Designing an antibody Fv against bacterial acylphosphatase

Target, acylphosphatase: MAAIIARRFLISGRVQGVFFRWFAKERADSLSLKGWVCNLPDGKVEVWAEGEEDKIRELRSHLQQGPPEAYVTSVQETEEEPRRIYTNFSISHFYR

Starting Fv, with heavy (H:) and light (L:) chains each numbered sequentially: VH: QVQLVQSGPEVKKPGASVKVSCKASGYTFTNYYMSWVRQAPGQGLEWLGWINPSSGRTNYAQKFQGRVTMTTDTSTSTASMELRSLRSDDTAVYYCARNNYYSSGSGDSNYEGGFAPWGQGTLVTVSS VL: DIQMTQSPVSLSASVGDRVTITCRASQSVDDDLNWYQQKPGRAPKLLIYYAYKLHTGGPSRFSGRGSETEFSLTISSLQPEDFATYYCQQDLSPSLTFGQGTKLEIK

Structure prediction before any mutation:
């Protein structure tokens, strides 16, 4: 039984206005991951993902590549504790 | 002054093709996506696809896959849309519209959404 | 594709009225929702982008609200030039979609 882990990704580059949030949701859904993606006011994209470790590694690889219209310069990854409150992967509004 | 000027009206028979052109001026052509939108008489707006002039990449609405081709000529700042195998229900005004997305790879945070400006429209009439 | 459904399809109102038009998305589009105004025989004009931002030069009586799946366009005091058809449009997905339109007519 694979353990459920959580990761936070902070994605930099030309990553807003290029359908990145849609891309992240499609990839996370196909991997049965839960969490969210949002655009940040500073132009970055943030992802929270919970699920099996191998699926999160696949998501990380997709986020590093980005959708065809994007240019990703970095992906910062932070270990987090699973919140276990998410039922799907959603595109979320940024809250200040 | 940002402008999009389209080619003139077309009358076609079913089964033919049409190519509508859209000449851009007043901005850096390759920095913004271009969308094509049509409107049949008395009907709403229907998106056909977009093209990224900097890469030539396109995305077409599923309804038009296989029938539409979008191209750009960066030397003339001109976008073109060709619709093939015309039917009578393809009769519409066809618009080009600039996506206010900034397609530069510089990481510039000065971007807007939505379509502006729009071309004046090109009436394409398909009748036997 | 993300379906955009506008309500009402048409309405009649008088100059000076406060008018609200709604747009519902079949799934979340975040704030990536735009509003256009179109008068007969003319190209659409961008009015609102990112759900709430007024396009440069647009009249301040227009405002947008909403996020995710539920959006509205409000005209605080209707002017004669505001009688037009209004369209919402999402640009979150690479397959962009428009609502079916709301026709605003003089009463």
């Amino acid at each position: 039984m694979a353990a459920i882990i959580a990761r936070r990704f902070l994605i930099s580059g030309r990553v807003q206005g290029v359908f990145f949030r849609w891309f992240a949701k499609e990839r996370a859904d196909s991997l049965s991951l839960k969490g969210w993606v949002c655009n940040l006011p500073d132009g970055k994209v943030e992802v929270w993902a919970e699920g099996e470790e191998d699926k999160i590694r696949e998501l990380r690889s997709h986020l590093q590549q980005g959708p065809p219209e994007a240019y990703v310069t970095s992906v910062q990854e932070t270990e987090e504790e699973p919140r276990r409150i998410y039922t799907n992967f959603s595109i979320s509004h940024f809250y200040r | 002054q940002v402008q999009l000027v389209q080619s003139g009206p077309e009358v076609k028979k079913p089964g033919a093709s049409v190519k509508v052109s859209c000449k851009a001026s007043g901005y850096t052509f390759t920095n913004y996506y271009m969308s094509w939108v049509r409107q049949a008489p008395g009907q709403g707006l229907e998106w056909l696809g977009w093209i990224n002039p900097s890469s030539g990449r396109t995305n077409y609405a599923q309804k038009f896959q296989g029938r539409v081709t979008m191209t750009t000529d960066t030397s003339t700042s001109t976008a073109s849309m060709e619709l093939r195998s015309l039917r009578s229900d393809d009769t519409a005004v066809y618009y080009c519209a600039r996506n206010n997305y900034y397609s530069s790879g510089s990481g510039d945070s000065n971007y807007e959404g939505g379509f502006a400006p729009w071309g004046q429209g090109t009436l394409v009439t398909v009748s036997s | 594709d993300i379906q955009m459904t506008q309500s009402p399809v048409s309405l009649s109102a008088s100059v000076g009225d406060r008018v609200t038009i709604t747009c519902r998305a079949s799934q979340s589009v975040d704030d990536d929702l735009n509003w256009y105004q179109q008068k007969p025989g003319r190209a659409p004009k961008l009015l609102i982008y990112y759900a709430y931002k007024l396009h440069t030069g647009g009249p301040s009586r227009f405002s947008g609200r909403g996020s995710e799946t539920e959006f509205s366009l409000t005209i605080s005091s209707l002017q004669p030039e505001d009688f037009a058809t209004y369209y919402c449009q999402q640009d979150l997905s690479p397959s962009l979609t428009f609502g079916q339109g709301t026709k605003l007519e003089i009463k």

Every structure and every effect on binding here is a computational prediction, not a measurement.

Does H:D108G sacrifice predicted binding strength relative to the starting Fv, our initial reference?

Result: No, it is roughly preserved. The aspartate in CDR-H3 has no stable partner, and glycine only grazes target D42 (target residues carry no prefix). The reference changes only when a mutant improves on it, so it stays.

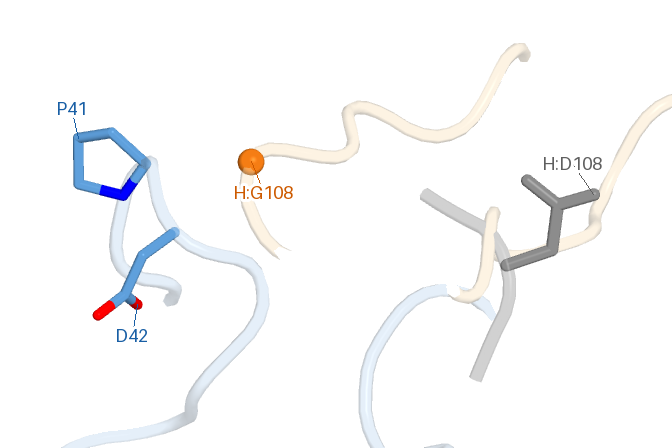
H:D108G near P41 and D42, with the old side chain gray, the new one orange and target residues blue. Only one of the repeated predictions is pictured each time, with dashes for its possible hydrogen bonds; the text follows the consensus of the predictions, so the two can differ.

With L:P94K, is binding tightened or loosened?

Result: Greatly loosened, the prediction suggests. This CDR-L3 proline rests against F19 and W22, and with lysine the Fv cannot be placed reliably. A long, charged side chain probably suits these aromatic rings poorly.

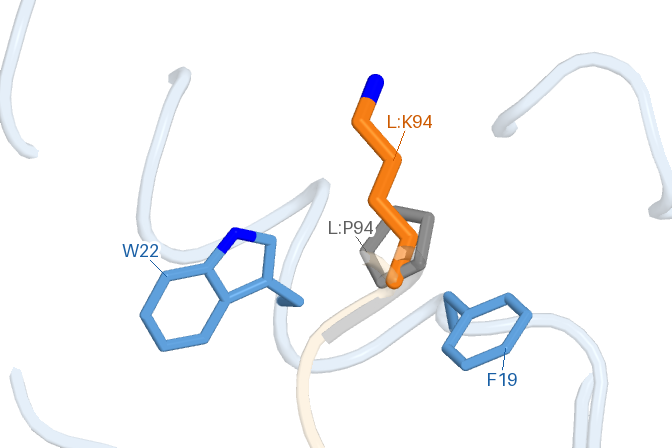
L:P94K with target F19 and W22.

Up, down or flat: how does H:S104G + L:P94S affect predicted binding?

Result: Down. H:104 in CDR-H3, previously without a stable contact, now brushes R96, while L:94 trades F19 and W22 for a faint touch on P41. The Fv shifts, parting L:Q27 from W22 and L:L92 from R21. Losing proline is a plausible cause, though the replacements are not separated.

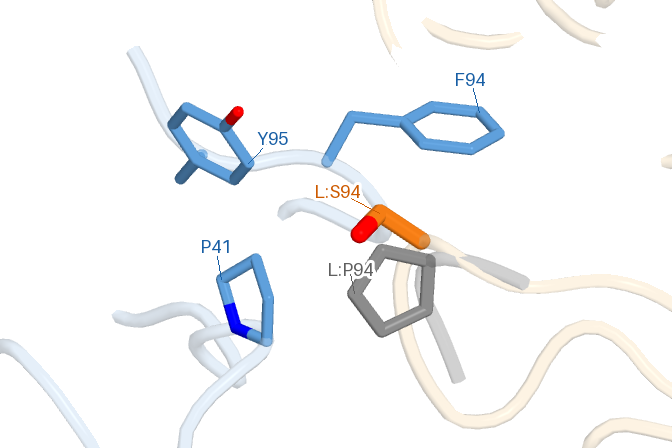
L:P94S with target P41, F94 and Y95, the old binder overlaid on the new pose.

Does H:D108G + L:A51S sacrifice binding strength?

Result: No, predicted strength is about the same. Neither H:108 nor L:51, in CDR-L2, holds a lasting contact before or after, which may explain the indifference.

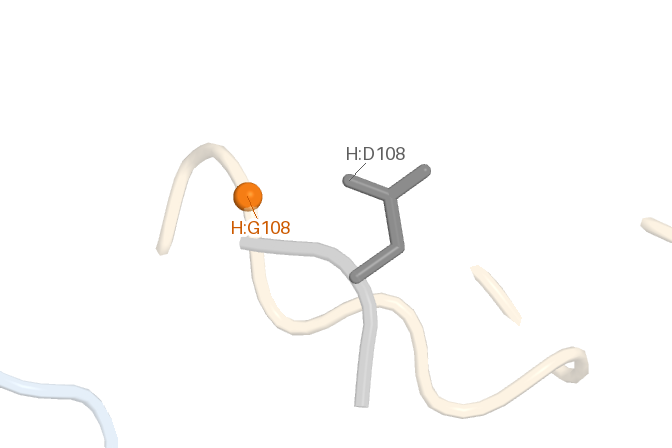
H:D108G in overlay, with no target residue near enough to draw.

With H:Y101K + L:L96F, is binding tightened or loosened?

Result: Tightened, as modelled, and this mutant becomes the reference. In CDR-H3, H:101 exchanges tyrosine against F19 for lysine against G17. In CDR-L3, phenylalanine keeps leucine's contact with F19, perhaps fitting better ring against ring. Hydrogen bonds also appear from L:D30 to H93 and from L:E68 to S92. Neither replacement can be credited alone.

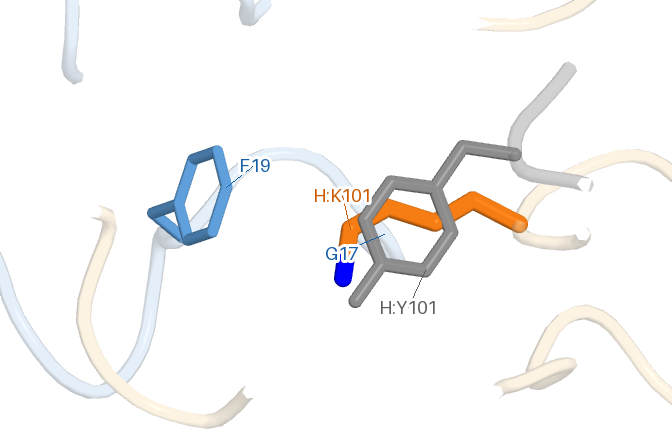
H:Y101K with target G17 and F19.

Up, down or flat: where does H:S109N + H:N110G take predicted binding?

Result: Up, and both CDR-H3 replacements join the reference. H:109, previously unengaged, now skims Q16 and G17. H:110 goes from leaning on Q16 to lightly touching Q16, G17 and N39. Their neighbour H:Y111 gains contact with P41 and a hydrogen bond to the L40 backbone. The pair may let the loop bend so that this tyrosine settles.

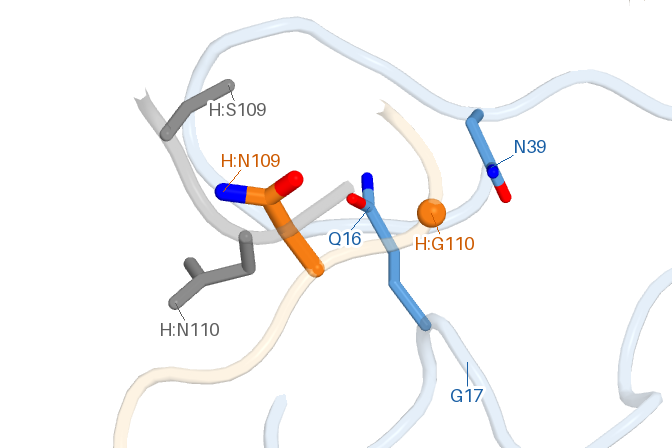
H:S109N + H:N110G in overlay, with target Q16, G17 and N39.

Does H:G110N + L:L92F sacrifice binding strength?

Result: Yes, the predicted loss is large. Phenylalanine in CDR-L3 retains leucine's partners, R21, W22 and I91, but L:I2 loses W22. The restored asparagine makes no stable contact, and H:Y111 loses its L40 hydrogen bond and P41 contact, although H:Y102 gains V18. A less flexible heavy loop, extra bulk at L:92, or both could be responsible.

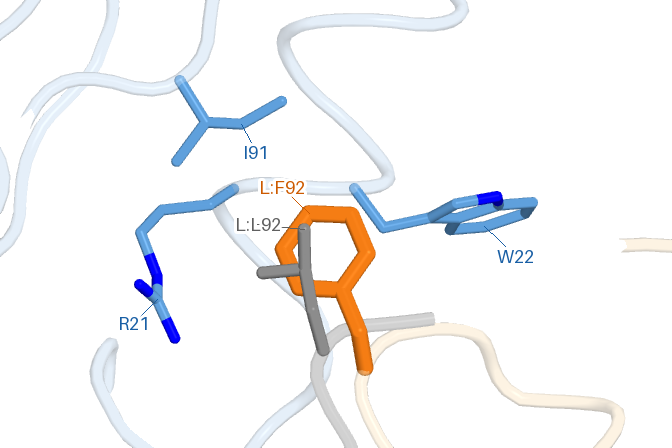
L:L92F with target R21, W22 and I91.

With H:W50Y, is binding tightened or loosened?

Result: Much loosened in the prediction. Either ring at this CDR-H2 position meets F19. Elsewhere, L:Q27 loses W22 and L:L92 loses R21, while H:R57 adds contact with E69 and L:D30 with H93. These mixed changes do not readily explain so large a drop.

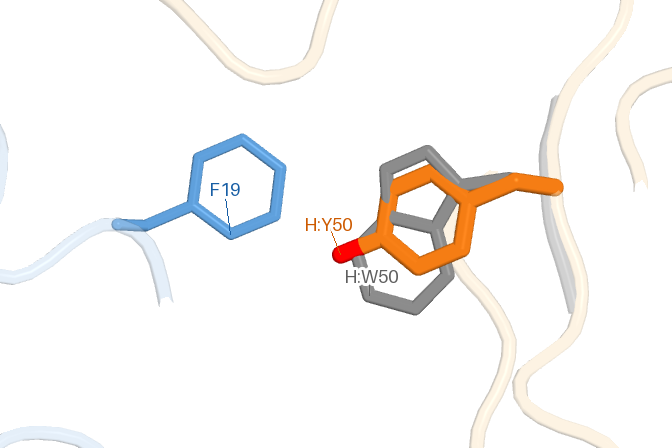
H:W50Y with target F19.

Up, down or flat: how does L:L92Y + L:P94Q affect predicted binding?

Result: Far down. Leucine and proline together cover F19, R21, W22 and I91, whereas the mutant has no dependable docking arrangement. Larger, more polar side chains may fit this patch badly.

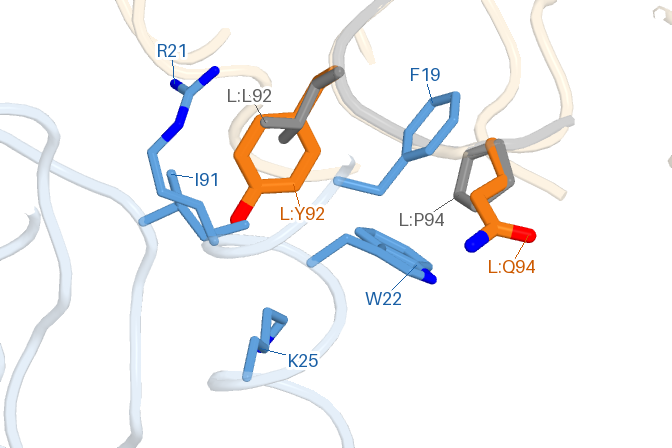
L:L92Y + L:P94Q laid onto the reference pose, with target F19, R21, W22, K25 and I91.

Does H:G110A + L:L92P sacrifice binding strength?

Result: Yes, predicted strength falls sharply. In the reference, glycine lies near Q16, G17 and N39, and leucine against R21, W22 and I91. The mutant's placement is too uncertain to assign contacts. Both replacements restrict the backbone, so either might distort its loop.

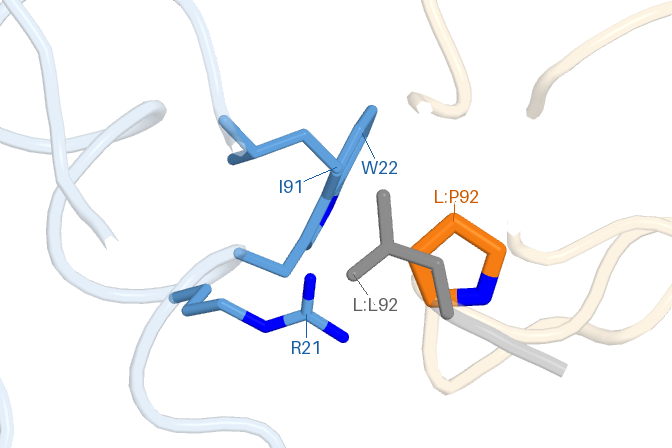
L:L92P with target R21, W22 and I91.

With H:Y33R, is binding tightened or loosened?

Result: Tightened, by the look of the prediction, and the reference takes up this replacement. The CDR-H1 tyrosine contacts F19 and hydrogen-bonds to E69. Arginine keeps F19, forms a salt bridge with E69 and adds a hydrogen bond to the G17 backbone. Its reach and positive charge likely suit a spot where an aromatic ring adjoins an acid.

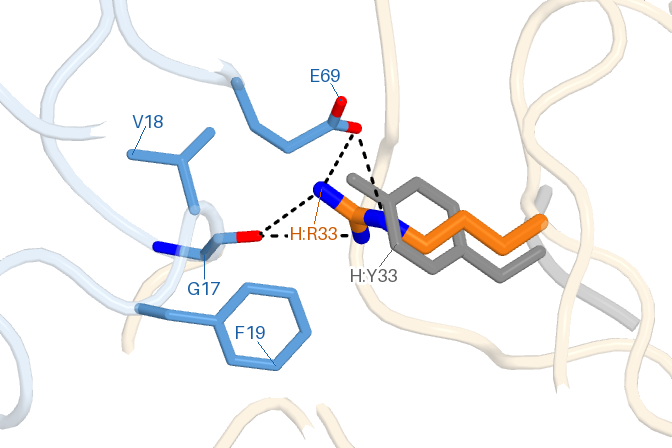
H:Y33R with target G17, V18, F19 and E69.

Up, down or flat: what does H:R57L + H:D108Y do to predicted binding?

Result: Essentially flat, so neither is kept. In CDR-H2, leucine still touches E69 but gives up arginine's salt bridge and its P68 contact. Where aspartate only skirts Q16 and P41 to G43, tyrosine lies against P41 and G43 and hydrogen-bonds to the P41 backbone. H:Y111 stops resting on L40. Gains and losses may cancel.

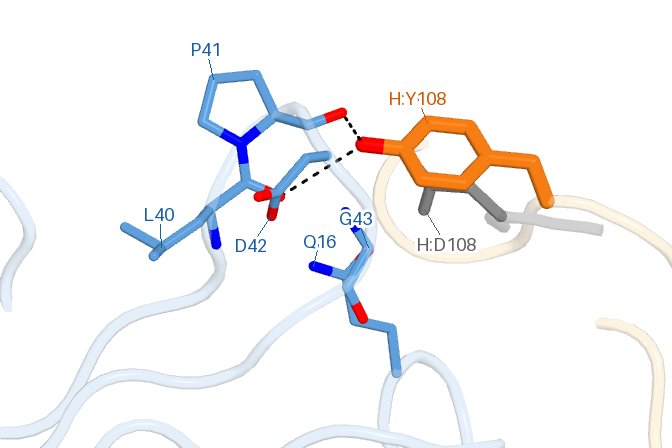
H:D108Y with target Q16, L40, P41, D42 and G43.

Does L:P94A sacrifice binding strength?

Result: Yes, a great deal of predicted strength is lost. Without proline against F19 and W22, no trustworthy pose emerges. Alanine is small and nonpolar, so charge or bulk alone cannot explain the losses at this position. Proline's ring probably supplies both contact surface and loop shape.

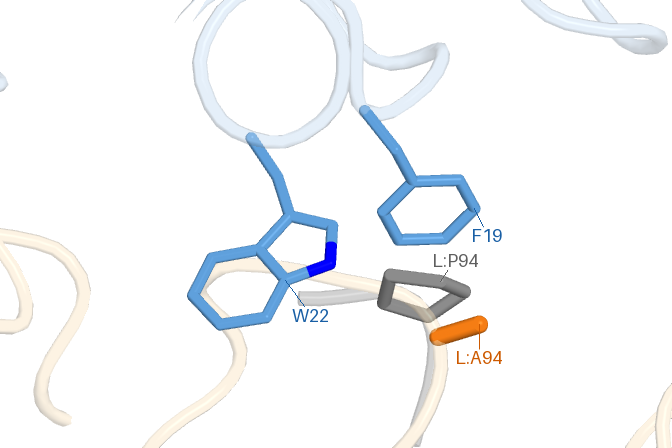
L:P94A laid onto the reference pose, with target F19 and W22.

With H:R57T + L:L92I, is binding tightened or loosened?

Result: Greatly loosened, as computed. Threonine loses P68 and the salt bridge, merely grazing E69. Isoleucine keeps I91 but not R21 or W22. H:Y111 also lets go of L40 and P41, while L:D31 gains a hydrogen bond to H93. Since an earlier mutant tolerates losing H:R57, isoleucine's different branching is a suspect, but neither mutant isolates the cause.

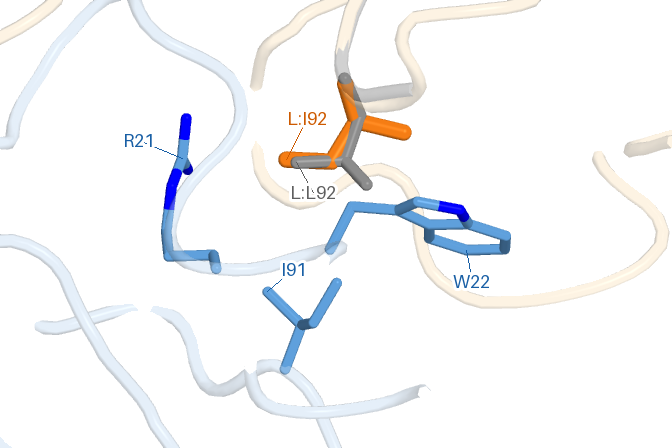
L:L92I with target R21, W22 and I91.

Up, down or flat: how does L:F96G affect predicted binding?

Result: Steeply down. Glycine has no side chain to replace the ring against F19. H:R33 adds contact with E69, but H:G110 loses a backbone hydrogen bond to Q16 and H:Y111 loses its hold on L40. The ring may therefore also help support the heavy loop.

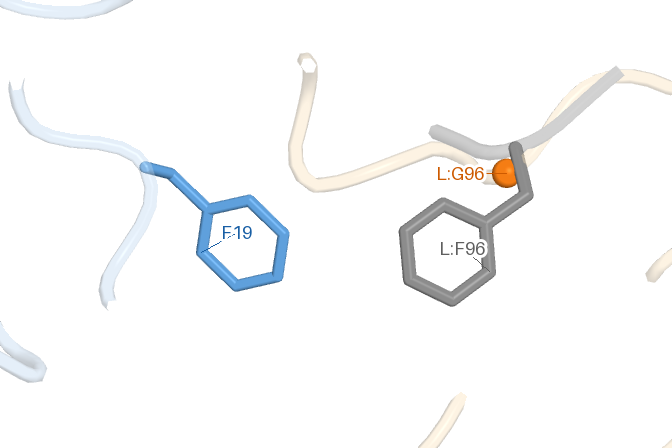
L:F96G with target F19.

The best design carries H:Y33R + H:Y101K + H:S109N + H:N110G + L:L96F. It is predicted to bind far better than the starting Fv, with a confidently modelled interface.

Final Fv: VH: QVQLVQSGPEVKKPGASVKVSCKASGYTFTNYRMSWVRQAPGQGLEWLGWINPSSGRTNYAQKFQGRVTMTTDTSTSTASMELRSLRSDDTAVYYCARNNKYSSGSGDNGYEGGFAPWGQGTLVTVSS VL: DIQMTQSPVSLSASVGDRVTITCRASQSVDDDLNWYQQKPGRAPKLLIYYAYKLHTGGPSRFSGRGSETEFSLTISSLQPEDFATYYCQQDLSPSFTFGQGTKLEIK

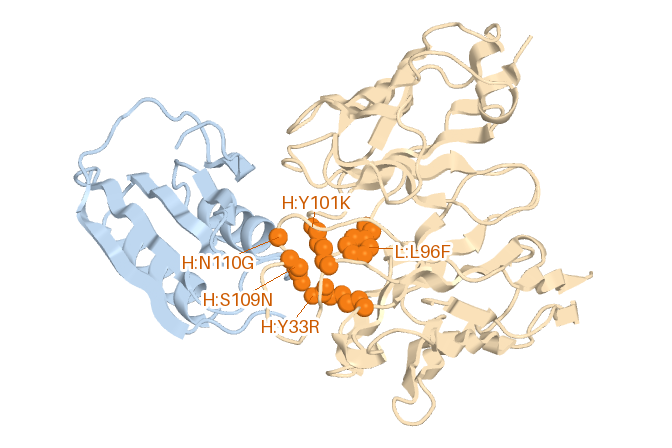
The final complex, with the target pale blue, the binder pale orange and side chains that differ from the start as orange spheres.

The predictions favor a closely fitted, largely nonpolar surface over F19 and W22: proline at L:94, tryptophan at H:50 and a substantial hydrophobic side chain such as phenylalanine at L:96. Leucine appears preferred at L:92, spanning R21, W22 and I91, although it is only ever replaced alongside another residue.

Around that core, they favor complementary charges. Arginine at H:33 pairs with E69, while L:D30 and L:D32, both untested, pair with R21. Lysine at H:101 arrives as half of a favorable pair but sits near the like charge of R21, so its own value is uncertain. Asparagine at H:109 with glycine at H:110 seems to help H:Y111 reach L40 and P41, and H:108 looks tolerant of change.

They argue against replacing L:P94, stripping the side chain from L:96, or assuming that a similar residue, such as tyrosine for H:W50, will serve equally well.